User: The target is a nucleotide-binding universal stress protein of the UspA family, from Selenomonadales, possibly just one domain of it.

Its sequence is: MDQPDTKSCIQYKQILVPIDGSENSCRAIAAAVDMAELSQATISILYILTFSQQTPLQKQIHGDKVPHEVRSNPVAFAKSMLKDAGKLIPKHIPRHTYYEIGEPGIAITDFAQRNHYDVIVIGSRGLNFLSGIWQGSVSKYVTANAQCSVLIIK

The starting minibinder, 63 residues long, is: MKKLRYRMIIKDGDKQVNATLSSAEKLRKIVKAVKEDPDITILEVYVINENGEIVEYLDRYLK

In silico complex, binder last:
Amino acid sequence: MDQPDTKSCIQYKQILVPIDGSENSCRAIAAAVDMAELSQATISILYILTFSQQTPLQKQIHGDKVPHEVRSNPVAFAKSMLKDAGKLIPKHIPRHTYYEIGEPGIAITDFAQRNHYDVIVIGSRGLNFLSGIWQGSVSKYVTANAQCSVLIIK
Amino acid sequence: MKKLRYRMIIKDGDKQVNATLSSAEKLRKIVKAVKEDPDITILEVYVINENGEIVEYLDRYLK
């Protein structure tokens, strides 16, 4: 009725950016910032805290070269990671930071669904820095299981 | 067949945080780690099905 609806393109208000502290996380945040500038969206940064000895990040938190006070308190480490990541988002863009606990792929997809995110912006794999936690298995799981759009940053 | 997940809700200051885990063994490890932090309180622990419906409360972890 009226004009053709050019809004058949993506309309999103809520962007989710899971992070693991790697350089890939920084690139994912940068992409989300560009998207939010164009769409006036809100960016939520999510860190998944694991206590499992199955993840390389847990070993690095508890027994590697992280600062001593953060190494002894995994929750404090998660909050420090989120604070640093939040500084990468310009102040005019609404932002939130969250941590959750569990297995990254499951926790990310569950969080996105529970909170109705429009898109997940996630790195394709962890790089050489500190972790191999994003070695493709998490991004593959999220792509296969998310109920919303997924943008993979290579 | 339906996949079950274990959910734990904790309180960290003014915020509620979820843990969602695929097995009881992983849940037990997380409960042990969380209880070592005096600023965190476990509020609920339960099992959910694929539809997100609670199928069992695990109150034994609250103590």

How does the binder sit?

Model: Every structure and binding outcome here comes from computation, not experiment. The binder's second strand runs along a target strand, with Asn18 and Thr20 hydrogen-bonding backbone to backbone with target Ile101. Binder Val17 lies against target Tyr99, Glu100 and Ile101, and binder Ala19 against Ile101.

From the binder's first strand, Arg7 and Asp12 form salt bridges with target Asp110 and Lys79, respectively. Its first helix rests Ile30 and Ala33 on target Phe51, while binder Ser22 and Lys26 engage target Glu103.

User: In the first round, does Val17Ala with Lys26Arg improve binding?

Model: No, predicted binding declines sharply, so the start remains the current lead. Arg26 keeps the salt bridge to target Glu103, but Ala17 reaches only Tyr99 of the three target residues valine covered. Lost nonpolar packing is a plausible cause, though both changes come together.

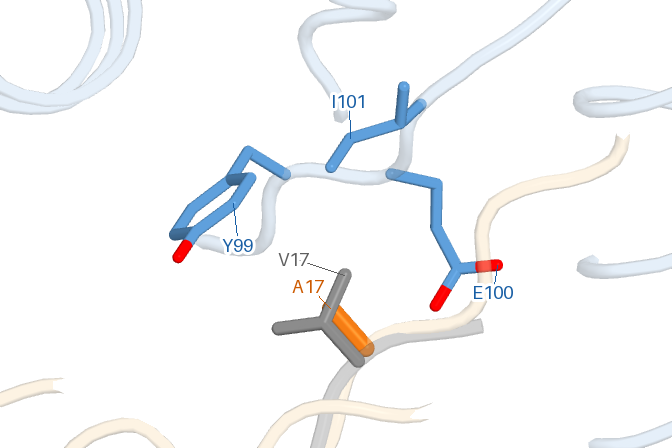
Val17Ala beside target Tyr99, Glu100 and Ile101, with the old side chain gray, the new one orange and target residues blue. Here and below, any dashes link polar atoms that lie close in one sampled model; the text goes by what most predictions agree on, which may be fewer bonds.

User: Does Arg7Tyr with Asp12Ser gain or lose affinity?

Model: It loses much of its predicted affinity and is dropped. No reliable placement emerges for the binder. Both changes remove a charge, so giving up the salt bridges to target Asp110 and Lys79 may be responsible.

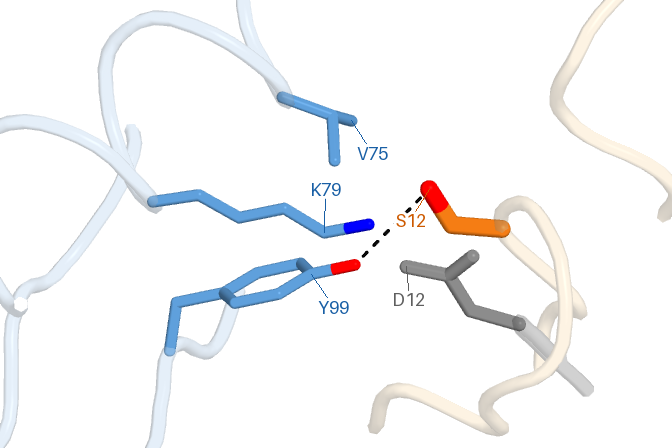
Asp12Ser with target Val75, Lys79 and Tyr99.

User: Would Asn18His with Thr20Ile disrupt binding?

Model: No, it enhances predicted binding and becomes the current lead. Both positions keep their backbone bonds to target Ile101. His18 still leans on target Arg114 and adds a backbone hydrogen bond to target Glu100. Ile20, larger and less polar than threonine, spreads from target Ile106 onto Ala107 and Asp110. Either change could supply the gain.

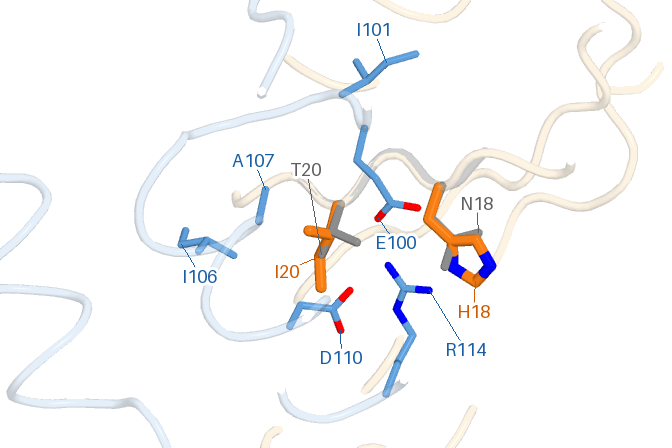
Thr20Ile and Asn18His among target Glu100, Ile101, Ile106, Ala107, Asp110 and Arg114.

User: Should Ile40Leu with Ile48Glu count as a gain of binding?

Model: Yes, it gains binding in the predictions, and both changes join the current lead. The contacts don't explain why. In a binder loop, Leu40 only grazes target Val75 and Tyr99, as isoleucine did. Position 48, on the third strand, has no lasting target contact either way, and binder Ile20 loses its touch on target Ala107.

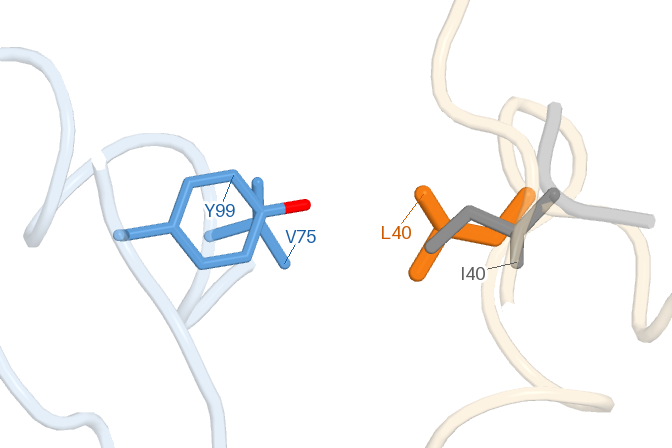
Ile40Leu near target Val75 and Tyr99.

User: Does Lys29Phe with Asp39Gln bind better than the current lead?

Model: No, predicted binding is on a par, so neither is kept. Neither original residue holds the target steadily. Phe29, on the binder's first helix, now lies against target Phe51 and Ser52, and Gln39 brushes target Lys79. Extra contact evidently need not bring a benefit.

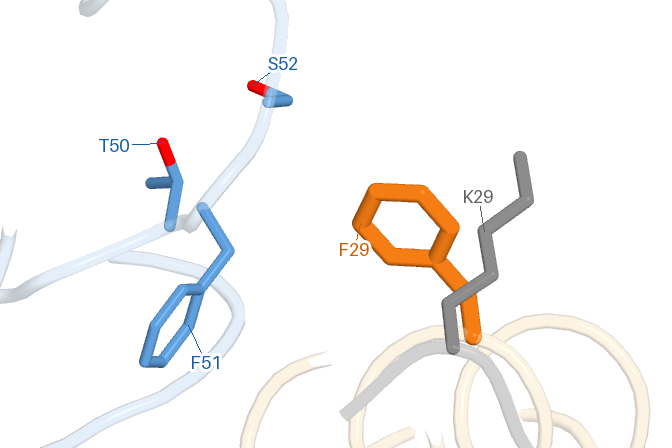
Lys29Phe beside target Thr50, Phe51 and Ser52.

User: What happens to affinity with Lys15Leu and Ala19Tyr?

Model: Predicted affinity falls steeply, and the pair is discarded. The binder has no dependable bound position. Its Lys15 only skims target Thr97, whereas Ala19 sits against target Ile101 in the middle of the paired strand. I suspect an aromatic ring has too little room there.

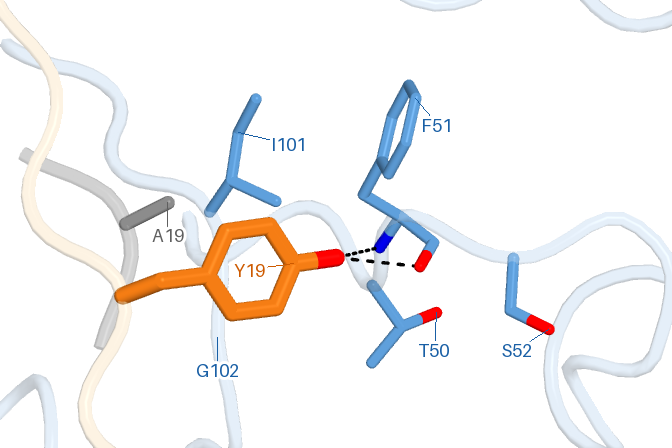
Ala19Tyr with target Thr50, Phe51, Ser52, Ile101 and Gly102.

User: Would Gln16Lys with Ala19Leu disturb binding?

Model: Yes, modelled binding is badly disrupted, and the current lead stands. Lys16 grazes target Glu100 just as glutamine does. Leu19 still meets target Ile101, but binder Ile20 loses its backbone bond to that residue, and binder Ser22 lets go of target Glu103. The bulkier leucine may pry the strands apart.

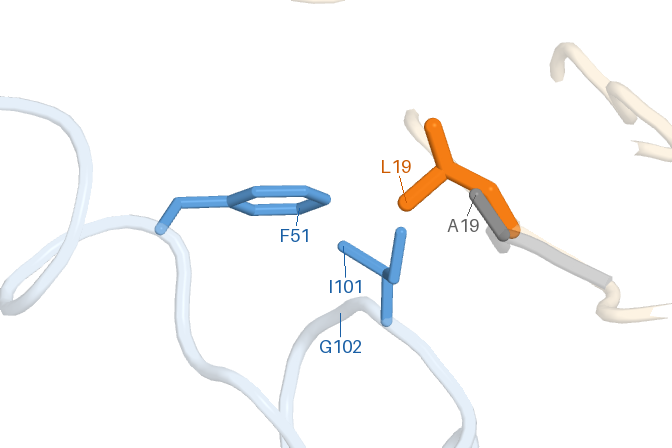
Ala19Leu near target Phe51, Ile101 and Gly102.

User: Is Val17Ile with Leu21Gln a gain-of-binding variant?

Model: No, it is predicted to be neutral and is not carried forward. Ile17 covers target Tyr99, Glu100 and Ile101 as valine does, as suits a similar branched, nonpolar side chain. Gln21 settles on target Gly102, which leucine only brushes, and binder Ile20 adds a backbone bond to target Glu103.

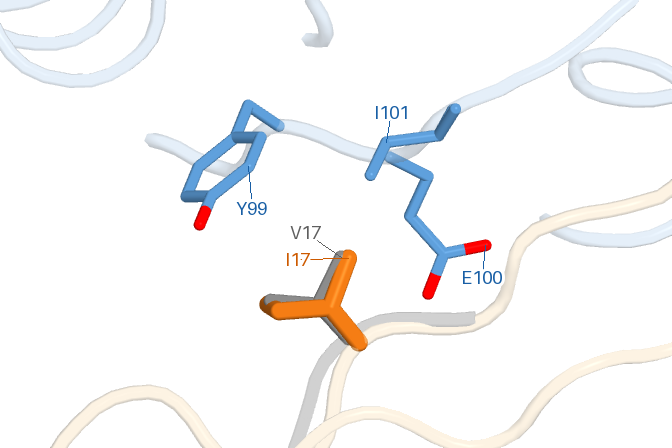
Val17Ile against target Tyr99, Glu100 and Ile101.

User: Does Arg5His with Ile30Val improve on the current lead?

Model: No, computed binding is about level, so the lead is unchanged. His5 gives up arginine's packing on target Ile106 and hydrogen bond to target Tyr141, while the smaller Val30 still reaches target Phe51 and Ile101. Binder Ser22 also loses its bonds to target Glu103. Those lost contacts seem dispensable.

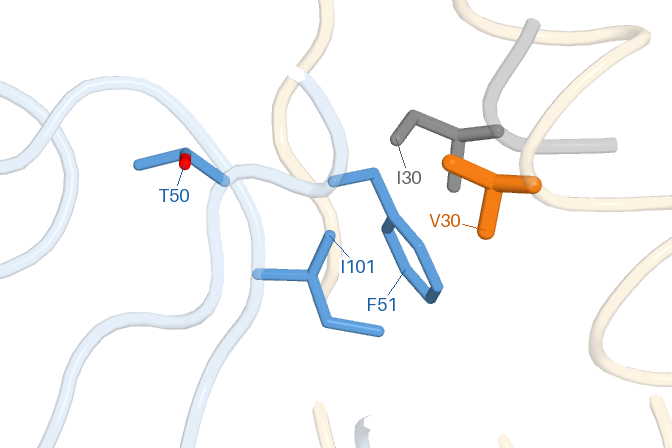
Ile30Val with target Thr50, Phe51 and Ile101.

User: Is affinity gained or lost with Ala19Gln and Leu40Lys?

Model: A great deal is lost in the prediction, and both changes are dropped. Lys40 gives up leucine's faint target contacts. Gln19 hydrogen-bonds to the backbone of target Tyr99 and Ile101, but the binder shifts, breaking the salt bridges from its Arg7 and Asp12. Accommodating glutamine may cost the original alignment.

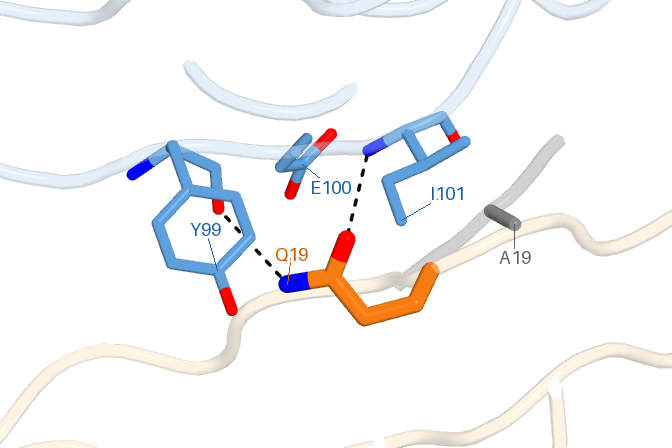
Ala19Gln beside target Tyr99, Glu100 and Ile101.

User: Would Val17Leu with His18Tyr disrupt binding?

Model: No, predicted binding looks undisturbed, though no better, so the current lead stays. Leu17 covers the same target patch as valine. Tyr18 keeps histidine's backbone bonds and its contact with target Arg114, and also rests on target Glu100. Neighbouring side chains point to opposite faces of a strand, which may be why a large ring fits at binder position 18 but apparently not at 19.

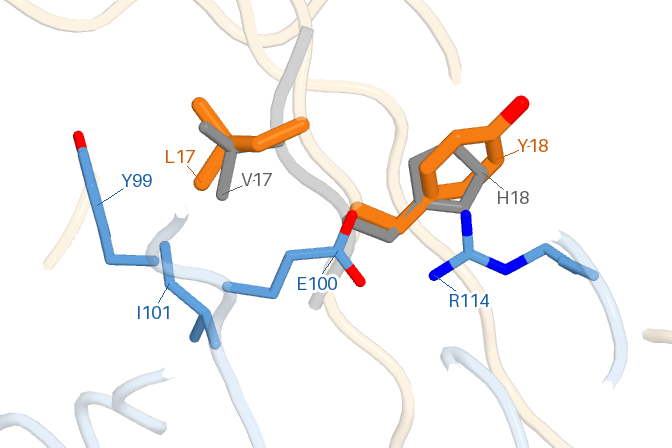
His18Tyr and Val17Leu with target Tyr99, Glu100, Ile101 and Arg114.

User: Should Asp12Tyr with Ile20Val be considered a gain?

Model: No, it loses heavily in predicted binding and is set aside. Tyr12 lies against target Val75 and Lys79, but forfeits aspartate's salt bridge to Lys79 and hydrogen bond to target Tyr99. Val20 still touches target Ile106 and Asp110, without the backbone bond to Ile101. As with serine at binder position 12, the missing charge is a likely culprit.

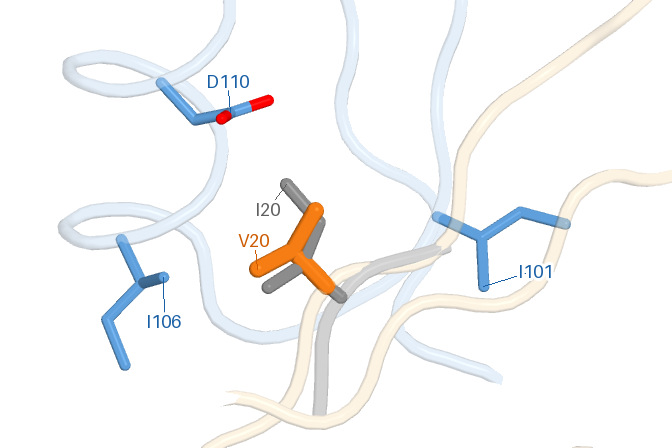
Ile20Val near target Ile101, Ile106 and Asp110.

User: Does Ser22Asp with Ala24Glu improve binding?

Model: No, the two designs are predicted to bind similarly, and the current lead stays. Asp22 loses serine's hydrogen bonds to target Glu103, understandably for one acid near another. Binder position 24 has no steady target contact before or after. The loop's bonds to Glu103 again look optional.

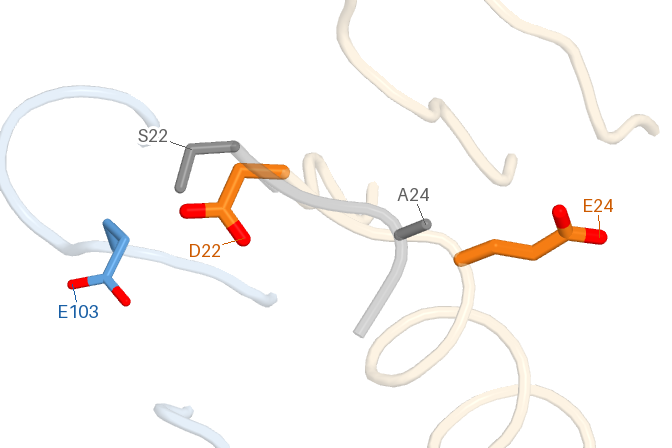
Ser22Asp and Ala24Glu with target Glu103.

User: Does Ala19Trp with Ile20Val gain or lose affinity?

Model: It is predicted to lose a great deal and is not kept. No trustworthy complex emerges, so the new contacts are unknown. Tryptophan is the largest side chain, and crowding where alanine meets target Ile101 would fit the earlier rounds.

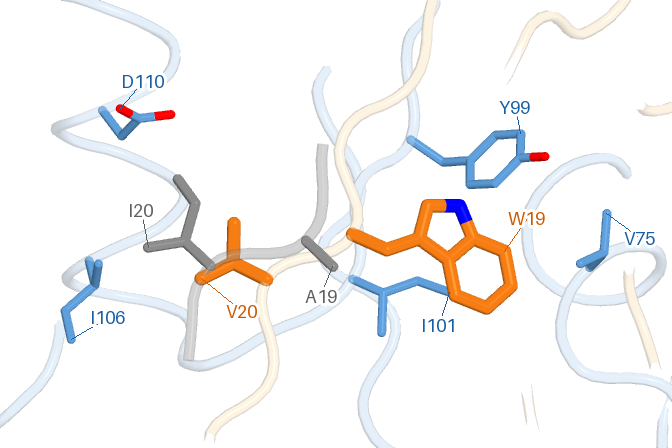
Ile20Val and Ala19Trp with target Val75, Tyr99, Ile101, Ile106 and Asp110.

User: Would Arg7Gln with Ala19Glu upset binding?

Model: Yes, predicted binding is severely disrupted, leaving the current lead in place. The binder's position is again uncertain. Neutral Gln7 cannot form a salt bridge with target Asp110, and Glu19 brings bulk and charge to a spot facing nonpolar target Ile101. Either could be enough.

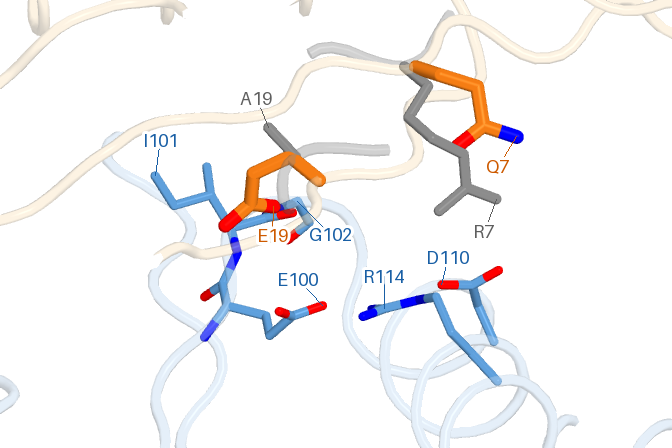
Arg7Gln and Ala19Glu laid onto the earlier design's pose, with target Glu100, Ile101, Gly102, Asp110 and Arg114.

User: Is Arg7Lys with Ile20Gly a gain of binding?

Model: No, modelled binding is neutral, and neither change is adopted. Lys7 preserves the salt bridge to target Asp110, without arginine's close approach to the like-charged target Arg114. Gly20 loses the packing on target Ile106 and Asp110, but bonds through its backbone to target Ile101 and Glu103. The backbone may matter more than the side chain at this position.

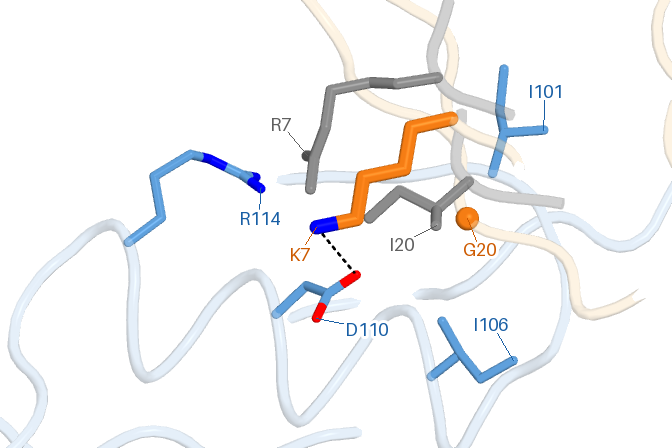
Ile20Gly and Arg7Lys with target Ile101, Ile106, Asp110 and Arg114.

User: Does Arg7Tyr with Val17Lys bind better than the current lead?

Model: No, predicted binding declines greatly, and the pair is dropped. Tyr7 makes no lasting contact in place of the bridge to target Asp110. Lys17 touches target Tyr99 and hydrogen-bonds to its backbone, but leaves Glu100 and Ile101. Binder His18 and Ile20 both lose their backbone bonds to target Ile101, suggesting that one or both changes loosen the strand pairing.

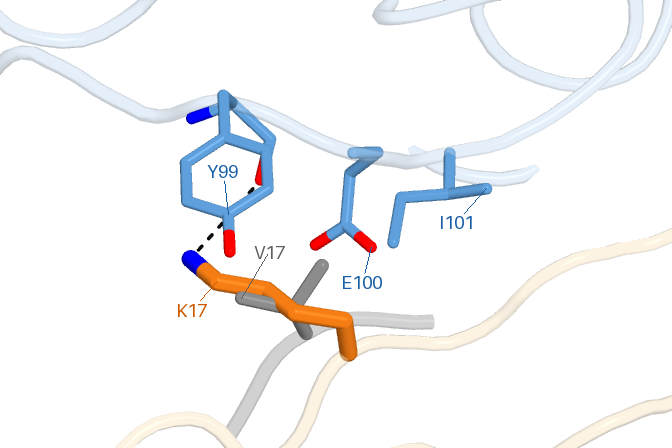
Val17Lys beside target Tyr99, Glu100 and Ile101.

User: Is affinity gained or lost with Ile20Val and Ser22Leu?

Model: Neither; predicted affinity is conserved, and the current lead stays. Val20 keeps the backbone bond to target Ile101 and the contact with Ile106, though not with Asp110. Leu22 trades hydrogen bonds to target Glu103 for packing on Ile106. Since valine is tolerated here, the earlier losses involving it more likely stem from Asp12Tyr and Ala19Trp.

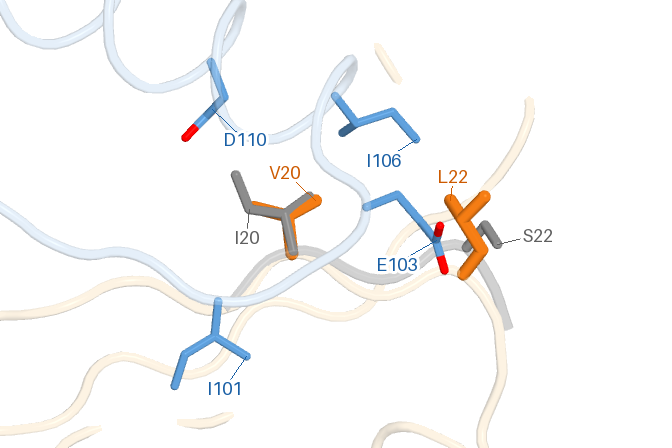
Ile20Val and Ser22Leu with target Ile101, Glu103, Ile106 and Asp110.

User: Which design is best overall?

Model: The one carrying Asn18His, Thr20Ile, Ile40Leu and Ile48Glu. It is predicted to bind far better than the start, and its interface is modelled with confidence.

Its sequence is: MKKLRYRMIIKDGDKQVHAILSSAEKLRKIVKAVKEDPDLTILEVYVENENGEIVEYLDRYLK

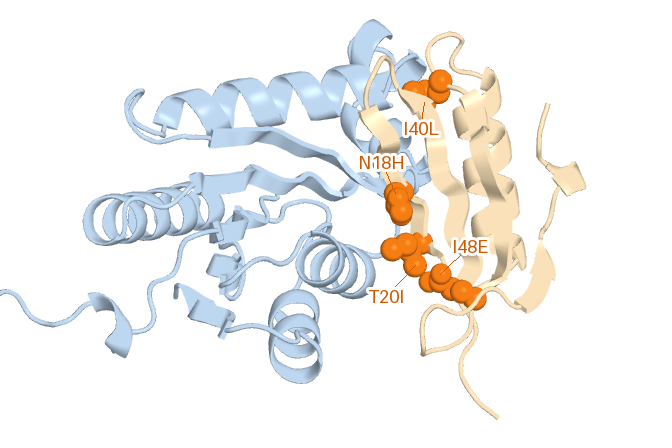
The whole final complex, with the target pale blue, the binder pale orange and side chains that differ from the start as orange spheres.

User: What does this target want from a binder?

Model: The predictions favor a strand paired with the target's backbone at Ile101 through binder positions 18 and 20, with a salt bridge on either side. That means arginine or lysine at binder position 7 for target Asp110, and aspartate at 12 for target Lys79. They also favor valine, isoleucine or leucine at binder position 17, over target Tyr99 to Ile101, and a small alanine at 19.

Elsewhere there is more freedom. Histidine or tyrosine suits binder position 18 beside target Arg114, isoleucine or valine suits 30 against target Phe51, and positions 5, 20 and 22 accept varied side chains. Leu40 and Glu48 are favored as a pair, for reasons the contacts leave open.

The predictions argue against enlarging binder position 19, removing the charge at 7 or 12, and placing alanine or lysine at 17. Because every round pairs two changes, these preferences are inferred from recurring patterns.